The target is ADP-ribose pyrophosphatase from Gammaproteobacteria.

Target sequence: MRKTLQKTFSQSDVNILSEKTCYSGFLKIKQFQLKCRLFQGGWSEVFTRELVLRTPGVGVLLYDSKLDKLLMIEQFRIGCLQDDQNGPWALELVAGLIEDGEGSADVARREAEEEAGITLNRLISVCEYYNSPGASSEKLSIYCALIDLSNIEEGIFGLASEAENIRSIIIDRSTAEAAVQSGQINNAMSIIAIQWLALNLHELQHDQ

Starting nanobody, numbered sequentially along the chain: EVQLVESGGGLVQAGGSLRLSCVASGITISGNYMAWYRQPPGNERDWVATIFYDWKLYADSVKGRFTVSRDNAKNTLYLQMNSLEPEDTATYYCWDSDNEIWGQGTLVTVSS

This is the structural model for those sequences.
């Protein structure tokens, strides 16, 4: 018999004693003093944690099930600056931040138009996950959209007022899968989406 | 002009309730990391509660008694304070982390 996954503690088992801002620029870093329940019983001593405050985000895997092709984007990512092998331009999903008052699906549609020039209809929920929960609040939602790429061309997109310069790229699904294995596609959202697609190919290729 | 204006403070007996408001002008607070702080007489300013999207965090001393909320249509942050104790006596300040501005504060006095 399969066991139910059960966590020991919840939000009620954390006491937040204080909060302050350590840094406030483009990034915001908050510091908390906390106590947590201990697995052996009782409460911990007071300890400090720092949190990089991040707006929640969404990505959408753009898949043509008839051509077996993906549309992805390329853009500069400061986090990859020291990557000698792949350089600081990342191959990614169409993605963006969720503005207040927006649903994640609405953002996926908006970002596809802005970053790829594509209007989406149907979205399939892939997952939600914390990108780096030890230090960041960043929570990401992934969708898959079935699209028709037969008349779509690669292009240049992005908002110059936000220093965005984005190139769209249409590639074979199998090429993207190999790029994940080789490390050319090396961000978590893209890796998760492409591997999810490989696991769900049968259902998606029969879907009209 | 950019400002945060708190209101709703006053004198209340222990066990009572108050609702504080923080109205923003010159900025939009929708989606911002907003917080309530309080400064007890003769003491340092202490963190009380934070709201960021659907996240709500509370200092241990107010957990279960206070609720932070935001009405984006009114550009207003709220603090509902229930089961008030004399130790809650303080000037309460609204803070917008995104714009790095404070309100002028509203005084809450809880009598025994």
């Amino acid at each position: 018999m399969r066991k139910t996954l059960q966590k020991t503690f919840s939000q009620s088992d954390v006491n937040i004693l204080s909060e302050k801002t350590c840094y406030s620029g483009f990034l915001k870093i908050k510091q908390f003093q906390l106590k947590c329940r201990l697995f052996q019983g009782g409460w911990s001593e007071v300890f400090t944690r720092e949190l990089v405050l991040r707006t929640p985000g969404v990505g959408v895997l753009l898949y043509d099930s008839k051509l077996d092709k993906l549309l992805m984007i390329e853009q500069f990512r400061i986090g990859c600056l020291q990557d000698d092998q792949n350089g600081p331009w990342a191959l990614e999903l169409v993605a963006g931040l969720i503005e207040d008052g927006e649903g994640s699906a609405d953002v996926a549609r908006r970002e596809a138009e802005e970053e790829a020039g594509i209007t989406l209809n149907r979205l399939i929920s892939v997952c939600e996950y914390y990108n780096s929960p030890g230090a960041s609040s960043e929570k990401l939602s992934i969708y898959c959209a079935l699209i028709d790429l037969s008349n779509i061309e690669e292009g240049i997109f992005g908002l110059a007022s936000e220093a965005e310069n984005i190139r769209s790229i249409i590639i074979d699904r199998s090429t993207a899968e190999a790029a994940v294995q080789s490390g050319q596609i090396n961000n978590a959202m893209s890796i998760i989406a492409i591997q999810w697609l490989a696991l769900n190919l049968h259902e998606l290729q029969h879907d009209q | 002009e950019v400002q945060l204006v708190e209101s709703g403070g006053g004198l209340v007996q222990a066990g009572g309730s108050l609702r504080l408001s923080c109205v923003a002008s010159g900025i939009t607070i929708s989606g911002n990391y907003m917080a309530w702080y309080r400064q007890p007489p003769g003491n340092e300013r202490d963190w009380v509660a934070t709201i960021f999207y659907d996240w709500k965090l509370y200092a241990d001393s107010v957990k279960g008694r206070f609720t932070v909320s935001r009405d984006n249509a009114k550009n207003t942050l709220y603090l509902q304070m229930n089961s008030l104790e004399p130790e809650d006596t303080a000037t309460y300040y609204c803070w917008d982390s995104d714009n790095e501005i404070w309100g002028q504060g509203t005084l809450v006095t809880v009598s025994s």

Every structure here is predicted, and every verdict on binding is computed from those models rather than measured.

## Mutant 1: Y33R

What happens if arginine replaces the binder's Y33 in CDR1?

Prediction: The mutant scores below the starting design, which remains the incumbent, or best design so far. Y33 hydrogen-bonds to the target's E19 and rests against E19, K30 and L53. Arginine could in principle pair with E19, but the mutant yields no reliable binding pose, so its contacts cannot be read.

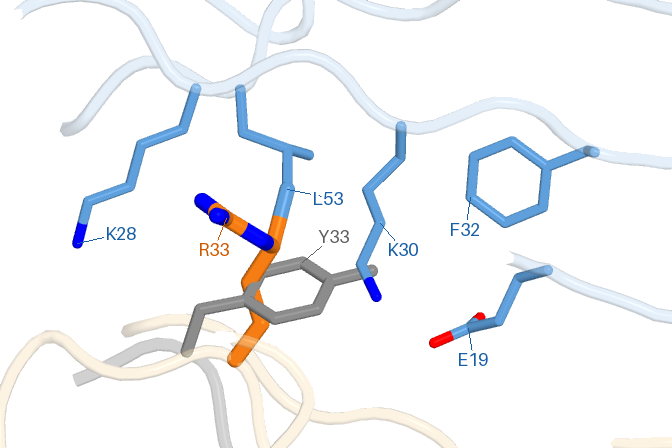
Y33R near the target's E19, K28, K30, F32 and L53, with the old side chain in gray, the new one in orange and target residues in blue. Here and below, any dashes link polar atoms that lie close in one sampled model; the text counts only contacts that most of the models share.

## Mutant 2: S97D

How does an aspartate fare at position 97 in CDR3?

Prediction: S97D is expected to enhance affinity and becomes the incumbent. Serine makes a hydrogen bond to the target's K30. Aspartate forms salt bridges with both K28 and K30 and hydrogen-bonds to T21. Other contacts shift too, but the likeliest explanation is that a negative charge suits this pair of lysines.

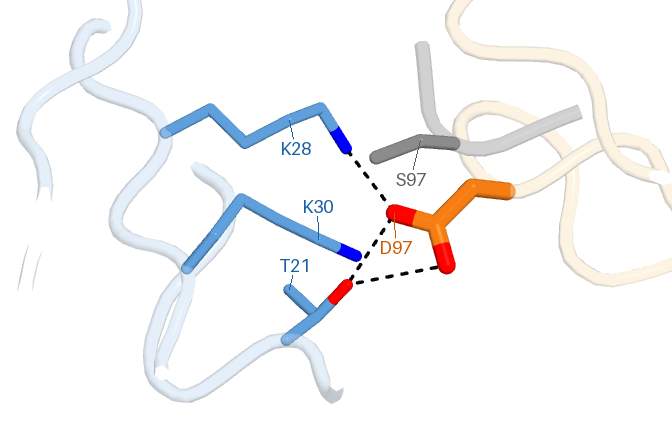
S97D with the target's T21, K28 and K30.

## Mutant 3: G31K

What does a lysine do in place of G31 in CDR1?

Prediction: There is no real change, and the incumbent stays. The glycine backbone hydrogen-bonds to the target's D100, whereas lysine forms a salt bridge with neighboring E99. The binder's D54 also ends up near the like-charged D100, so the gains and costs may cancel.

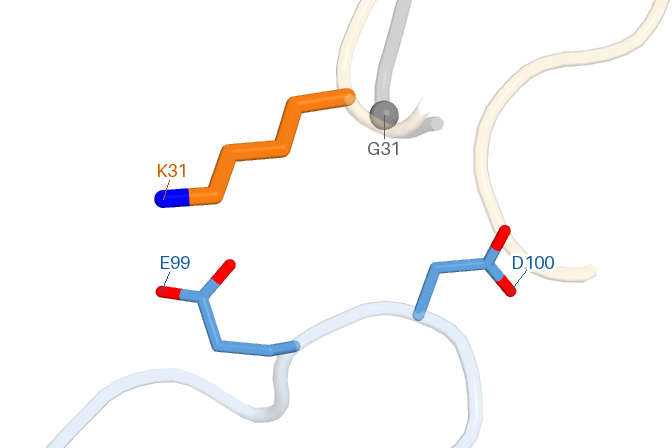
G31K beside the target's E99 and D100.

## Mutant 4: A59W

What follows from swapping A59 in CDR2 for tryptophan?

Prediction: A59W is predicted to stabilize the complex and is carried forward. Alanine only grazes the target's I16, while tryptophan lies against L17 on the same strand. Covering that leucine may outweigh two lost contacts, from the binder's T50 to the target's E19 and from its F52 to the target's T55.

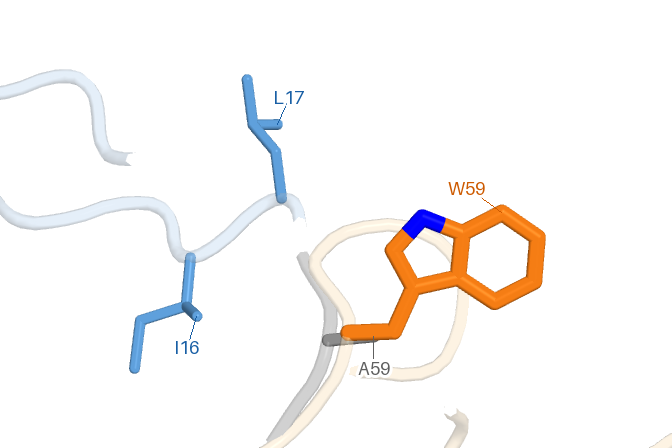
A59W alongside the target's I16 and L17.

## Mutant 5: T50K

How does the complex respond to lysine at position 50 in CDR2?

Prediction: The mutant scores far below the incumbent and is dropped. T50 sits at the edge of contact with the target's E19, so a salt bridge looks plausible, yet no dependable pose emerges. A long side chain may not fit where the binder's Y33 and W47 already gather around that glutamate.

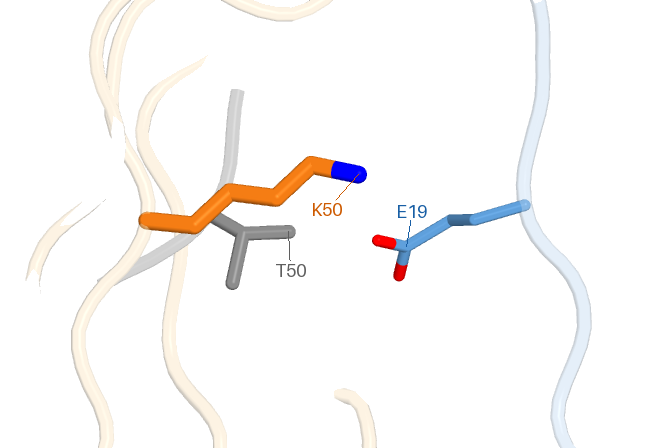
T50K and the target's E19.

## Mutant 6: D97L

What if the binder's D97 becomes leucine?

Prediction: D97L brings a large predicted loss, so aspartate stays. Leucine is similar in size, but it can neither form the salt bridges to the target's K28 and K30 nor hydrogen-bond to T21. The pose becomes uncertain, consistent with those polar contacts helping to anchor the nanobody.

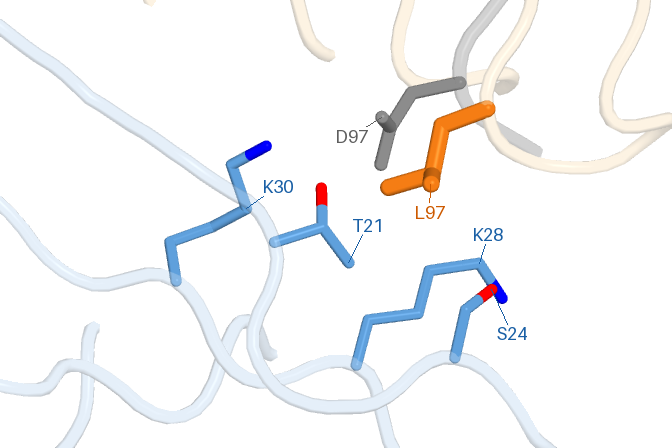
D97L near the target's T21, S24, K28 and K30.

## Mutant 7: Y33F

What is the effect of removing the hydroxyl from the binder's Y33?

Prediction: Y33F is expected to reduce affinity sharply and is not kept. Phenylalanine still sits against the target's E19, K30 and L53, but it loses the hydrogen bond to E19 and the contact with K28. The binder's T50 picks up a bond to E19, evidently without making up the difference. The hydroxyl appears to matter a great deal.

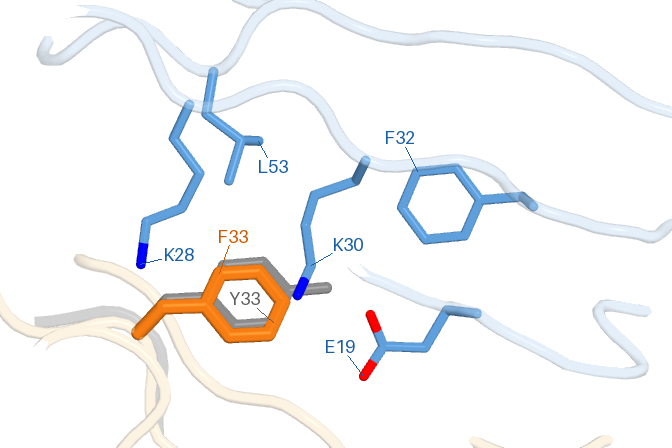
Y33F among the target's E19, K28, K30, F32 and L53.

## Mutant 8: F52W

How does a larger ring perform at position 52 in CDR2?

Prediction: F52W scores above the incumbent and takes its place. Phenylalanine contacts only the target's L53, while tryptophan extends along the loop over L53, R54 and T55. The binder's T50 also regains its hydrogen bond to the target's E19. The broader ring probably helps by covering more of the loop.

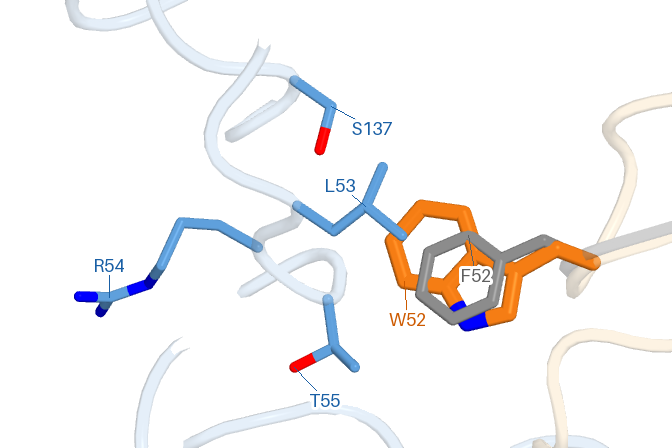
F52W with the target's L53, R54, T55 and S137.

## Mutant 9: Y33R

What does Y33R do in a binder that now carries D97, W59 and W52?

Prediction: It is predicted to destabilize the complex strongly, and tyrosine stays. Arginine trades the hydrogen bond to the target's E19 for a salt bridge and still touches K30 and L53, but it puts a positive charge beside K30. The binder's R70 also loses its salt bridge to the target's D100, and D97 its bond to the target's T21. Taken with Y33F, this suggests the site favors a neutral ring that can donate a hydrogen bond.

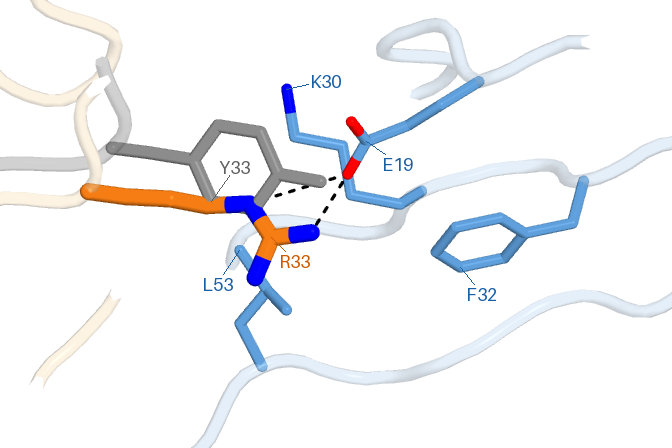
Y33R facing the target's E19, K30, F32 and L53.

## Mutant 10: N32L+W55M+Y58A

What comes of combining N32L in CDR1 with W55M and Y58A in CDR2?

Prediction: The trio gives a predicted gain, and all three substitutions join the incumbent. Position 32 has no consistent target contact before or after, and position 58 only brushes the target's I16 either way. W55 lies against the target's L51, L53 and S137, whereas methionine hardly reaches L53.

Elsewhere, the binder's Y33, D60 and K63 gain contacts with the target's K28, L17 and S12 backbone, respectively. The nanobody may settle a little differently, but the local contacts do not explain the gain, and no single substitution can be credited.

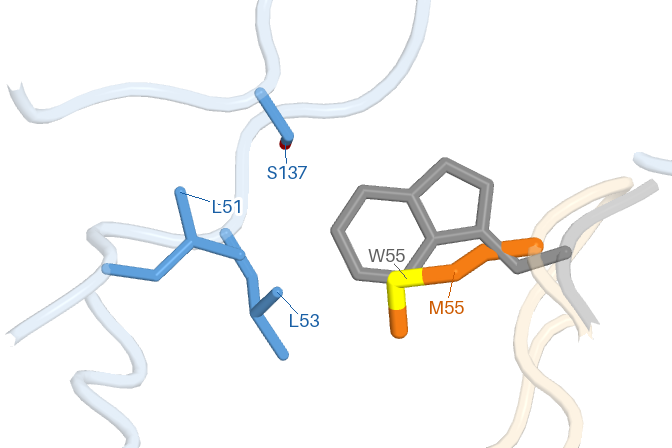
W55M near the target's L51, L53 and S137.

## Mutant 11: D98K

What happens when the charge at position 98 in CDR3 is reversed?

Prediction: D98K falls far below the incumbent and is discarded. Aspartate forms a salt bridge with the target's K28. Lysine makes almost no contact there, and the binder's Y33 loses touch with K28 as well. Turning an attraction into a likely repulsion would account for the result.

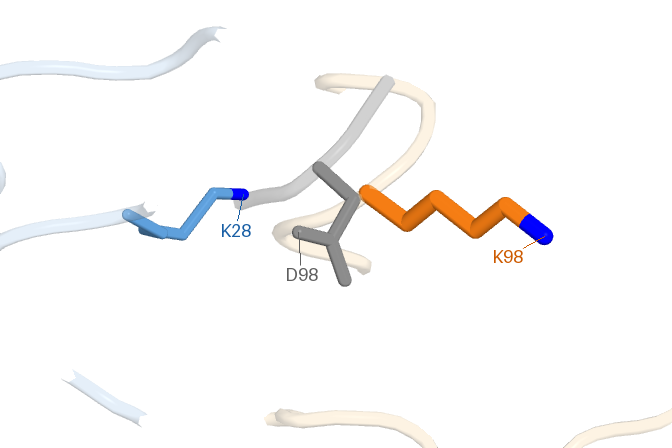
D98K and the target's K28.

## Mutant 12: W59L

How does leucine compare with tryptophan at the binder's position 59?

Prediction: The two score about level, so W59 stays. Both rest on the target's L17. Since the original alanine scored below tryptophan, the position seems to need a hydrophobic side chain long enough to reach L17, aromatic or not.

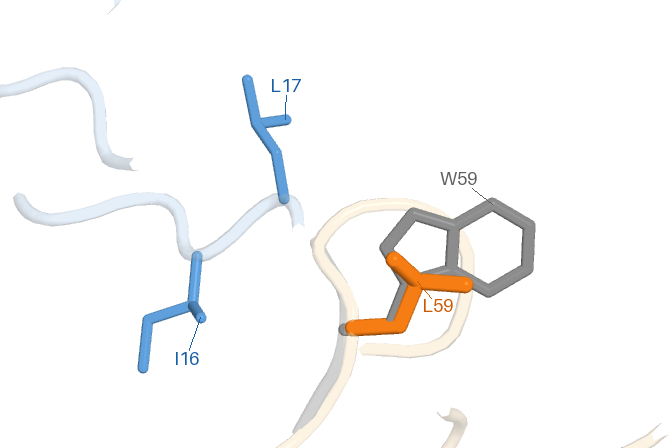
W59L beside the target's I16 and L17.

## Mutant 13: G31K+T50N+W52H

What is the joint effect of G31K in CDR1 with T50N and W52H in CDR2?

Prediction: The combination is expected to reduce affinity greatly and is set aside. In the incumbent, G31 bonds through its backbone to the target's D100, T50 bonds to E19, and W52 covers L53, R54 and T55. The mutant has no trustworthy pose to compare. G31K alone was neutral in an earlier design, which casts suspicion on the other two, but their effects cannot be separated.

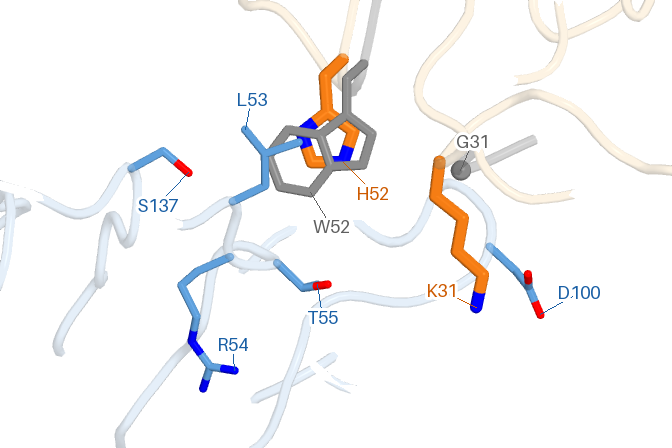
W52H and G31K with the target's L53, R54, T55, D100 and S137.

## Mutant 14: D97S

What if the binder's position 97 returns to its original serine?

Prediction: The reversion causes a large predicted loss, and D97 is retained. Serine hydrogen-bonds to the target's T21 and K30, but both salt bridges disappear. The binder's Y33, K63 and R70 each lose a contact too. With serine and leucine both well behind aspartate, the charge itself looks important.

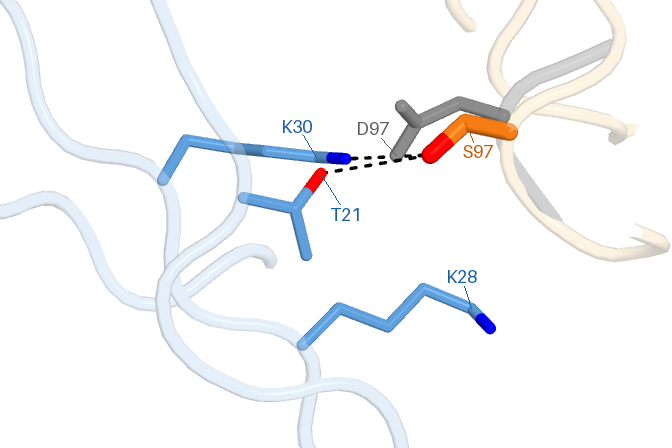
D97S near the target's T21, K28 and K30.

## Mutant 15: S30Q

What does glutamine do in place of S30 in CDR1?

Prediction: Affinity is expected to stay about the same, and the incumbent stands. Serine scarcely meets the target's D100, while glutamine leans on it and hydrogen-bonds to its backbone. The extra contact may be offset by the cost of holding a flexible side chain still.

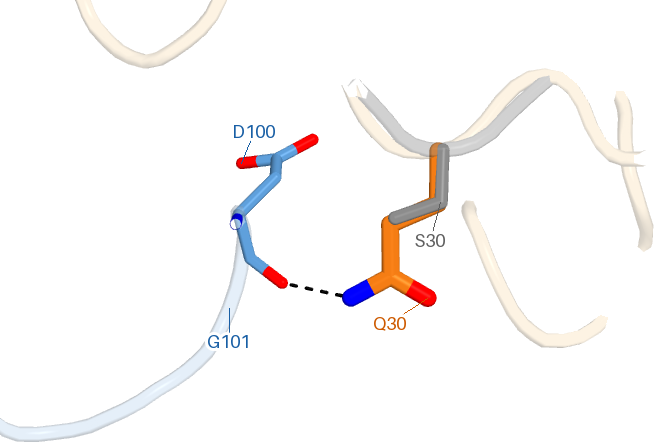
S30Q next to the target's D100 and G101.

## Mutant 16: W52M

How does methionine fare at the binder's position 52?

Prediction: W52M is predicted to destabilize the complex severely, so tryptophan remains. Methionine keeps the contact with the target's L53 but gives up R54 and T55. The binder's M55 now lies on L53, while Y33 no longer rests against the target's E19. As with phenylalanine, less coverage of the loop goes with a lower score, suggesting that hydrophobicity alone is not enough.

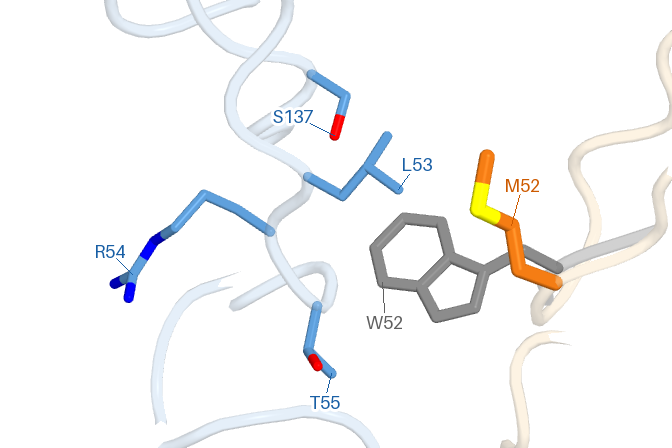
W52M with the target's L53, R54, T55 and S137.

## What this target wants

The best design is mutant 10, which carries N32L+F52W+W55M+Y58A+A59W+S97D. It scores far above the start, and its interface is predicted with confidence.

Final sequence: EVQLVESGGGLVQAGGSLRLSCVASGITISGLYMAWYRQPPGNERDWVATIWYDMKLAWDSVKGRFTVSRDNAKNTLYLQMNSLEPEDTATYYCWDDDNEIWGQGTLVTVSS

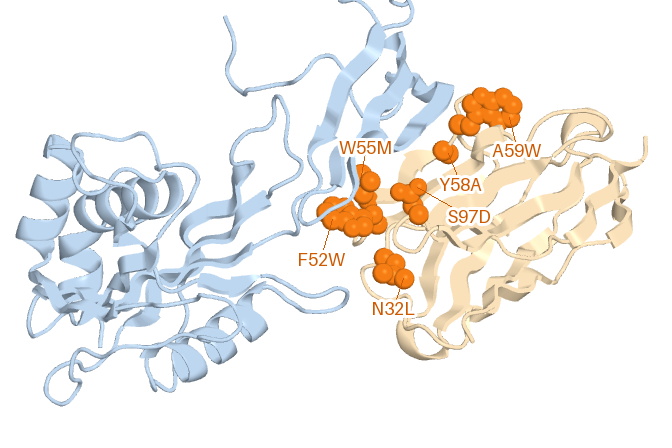
The final complex, with the target in pale blue, the binder in pale orange and the side chains that differ from the start as orange spheres.

The predictions favor acidic side chains at binder positions 97 and 98, facing the target's K28 and K30. They favor tyrosine at 33, with its hydroxyl on the target's E19 and its ring against K30 and L53. Position 52 does best with tryptophan's broad ring across the target's L53, R54 and T55, and position 59 with a sizable hydrophobic residue on L17.

Several binder residues support the modelled interface but were never varied. W47, L57, D60 and K63 line the target strand around I16, while Y53, R70 and N72 meet the loop at D100. Longer side chains at binder positions 30 and 31 reach that loop with no predicted benefit.

The changes to avoid, by these predictions, are removing the charge at 97, reversing it at 98, losing the hydroxyl at 33 and shrinking the side chain at 52. Arginine at 33 and lysine at 50 are also disfavored, even with the target's acidic E19 close by.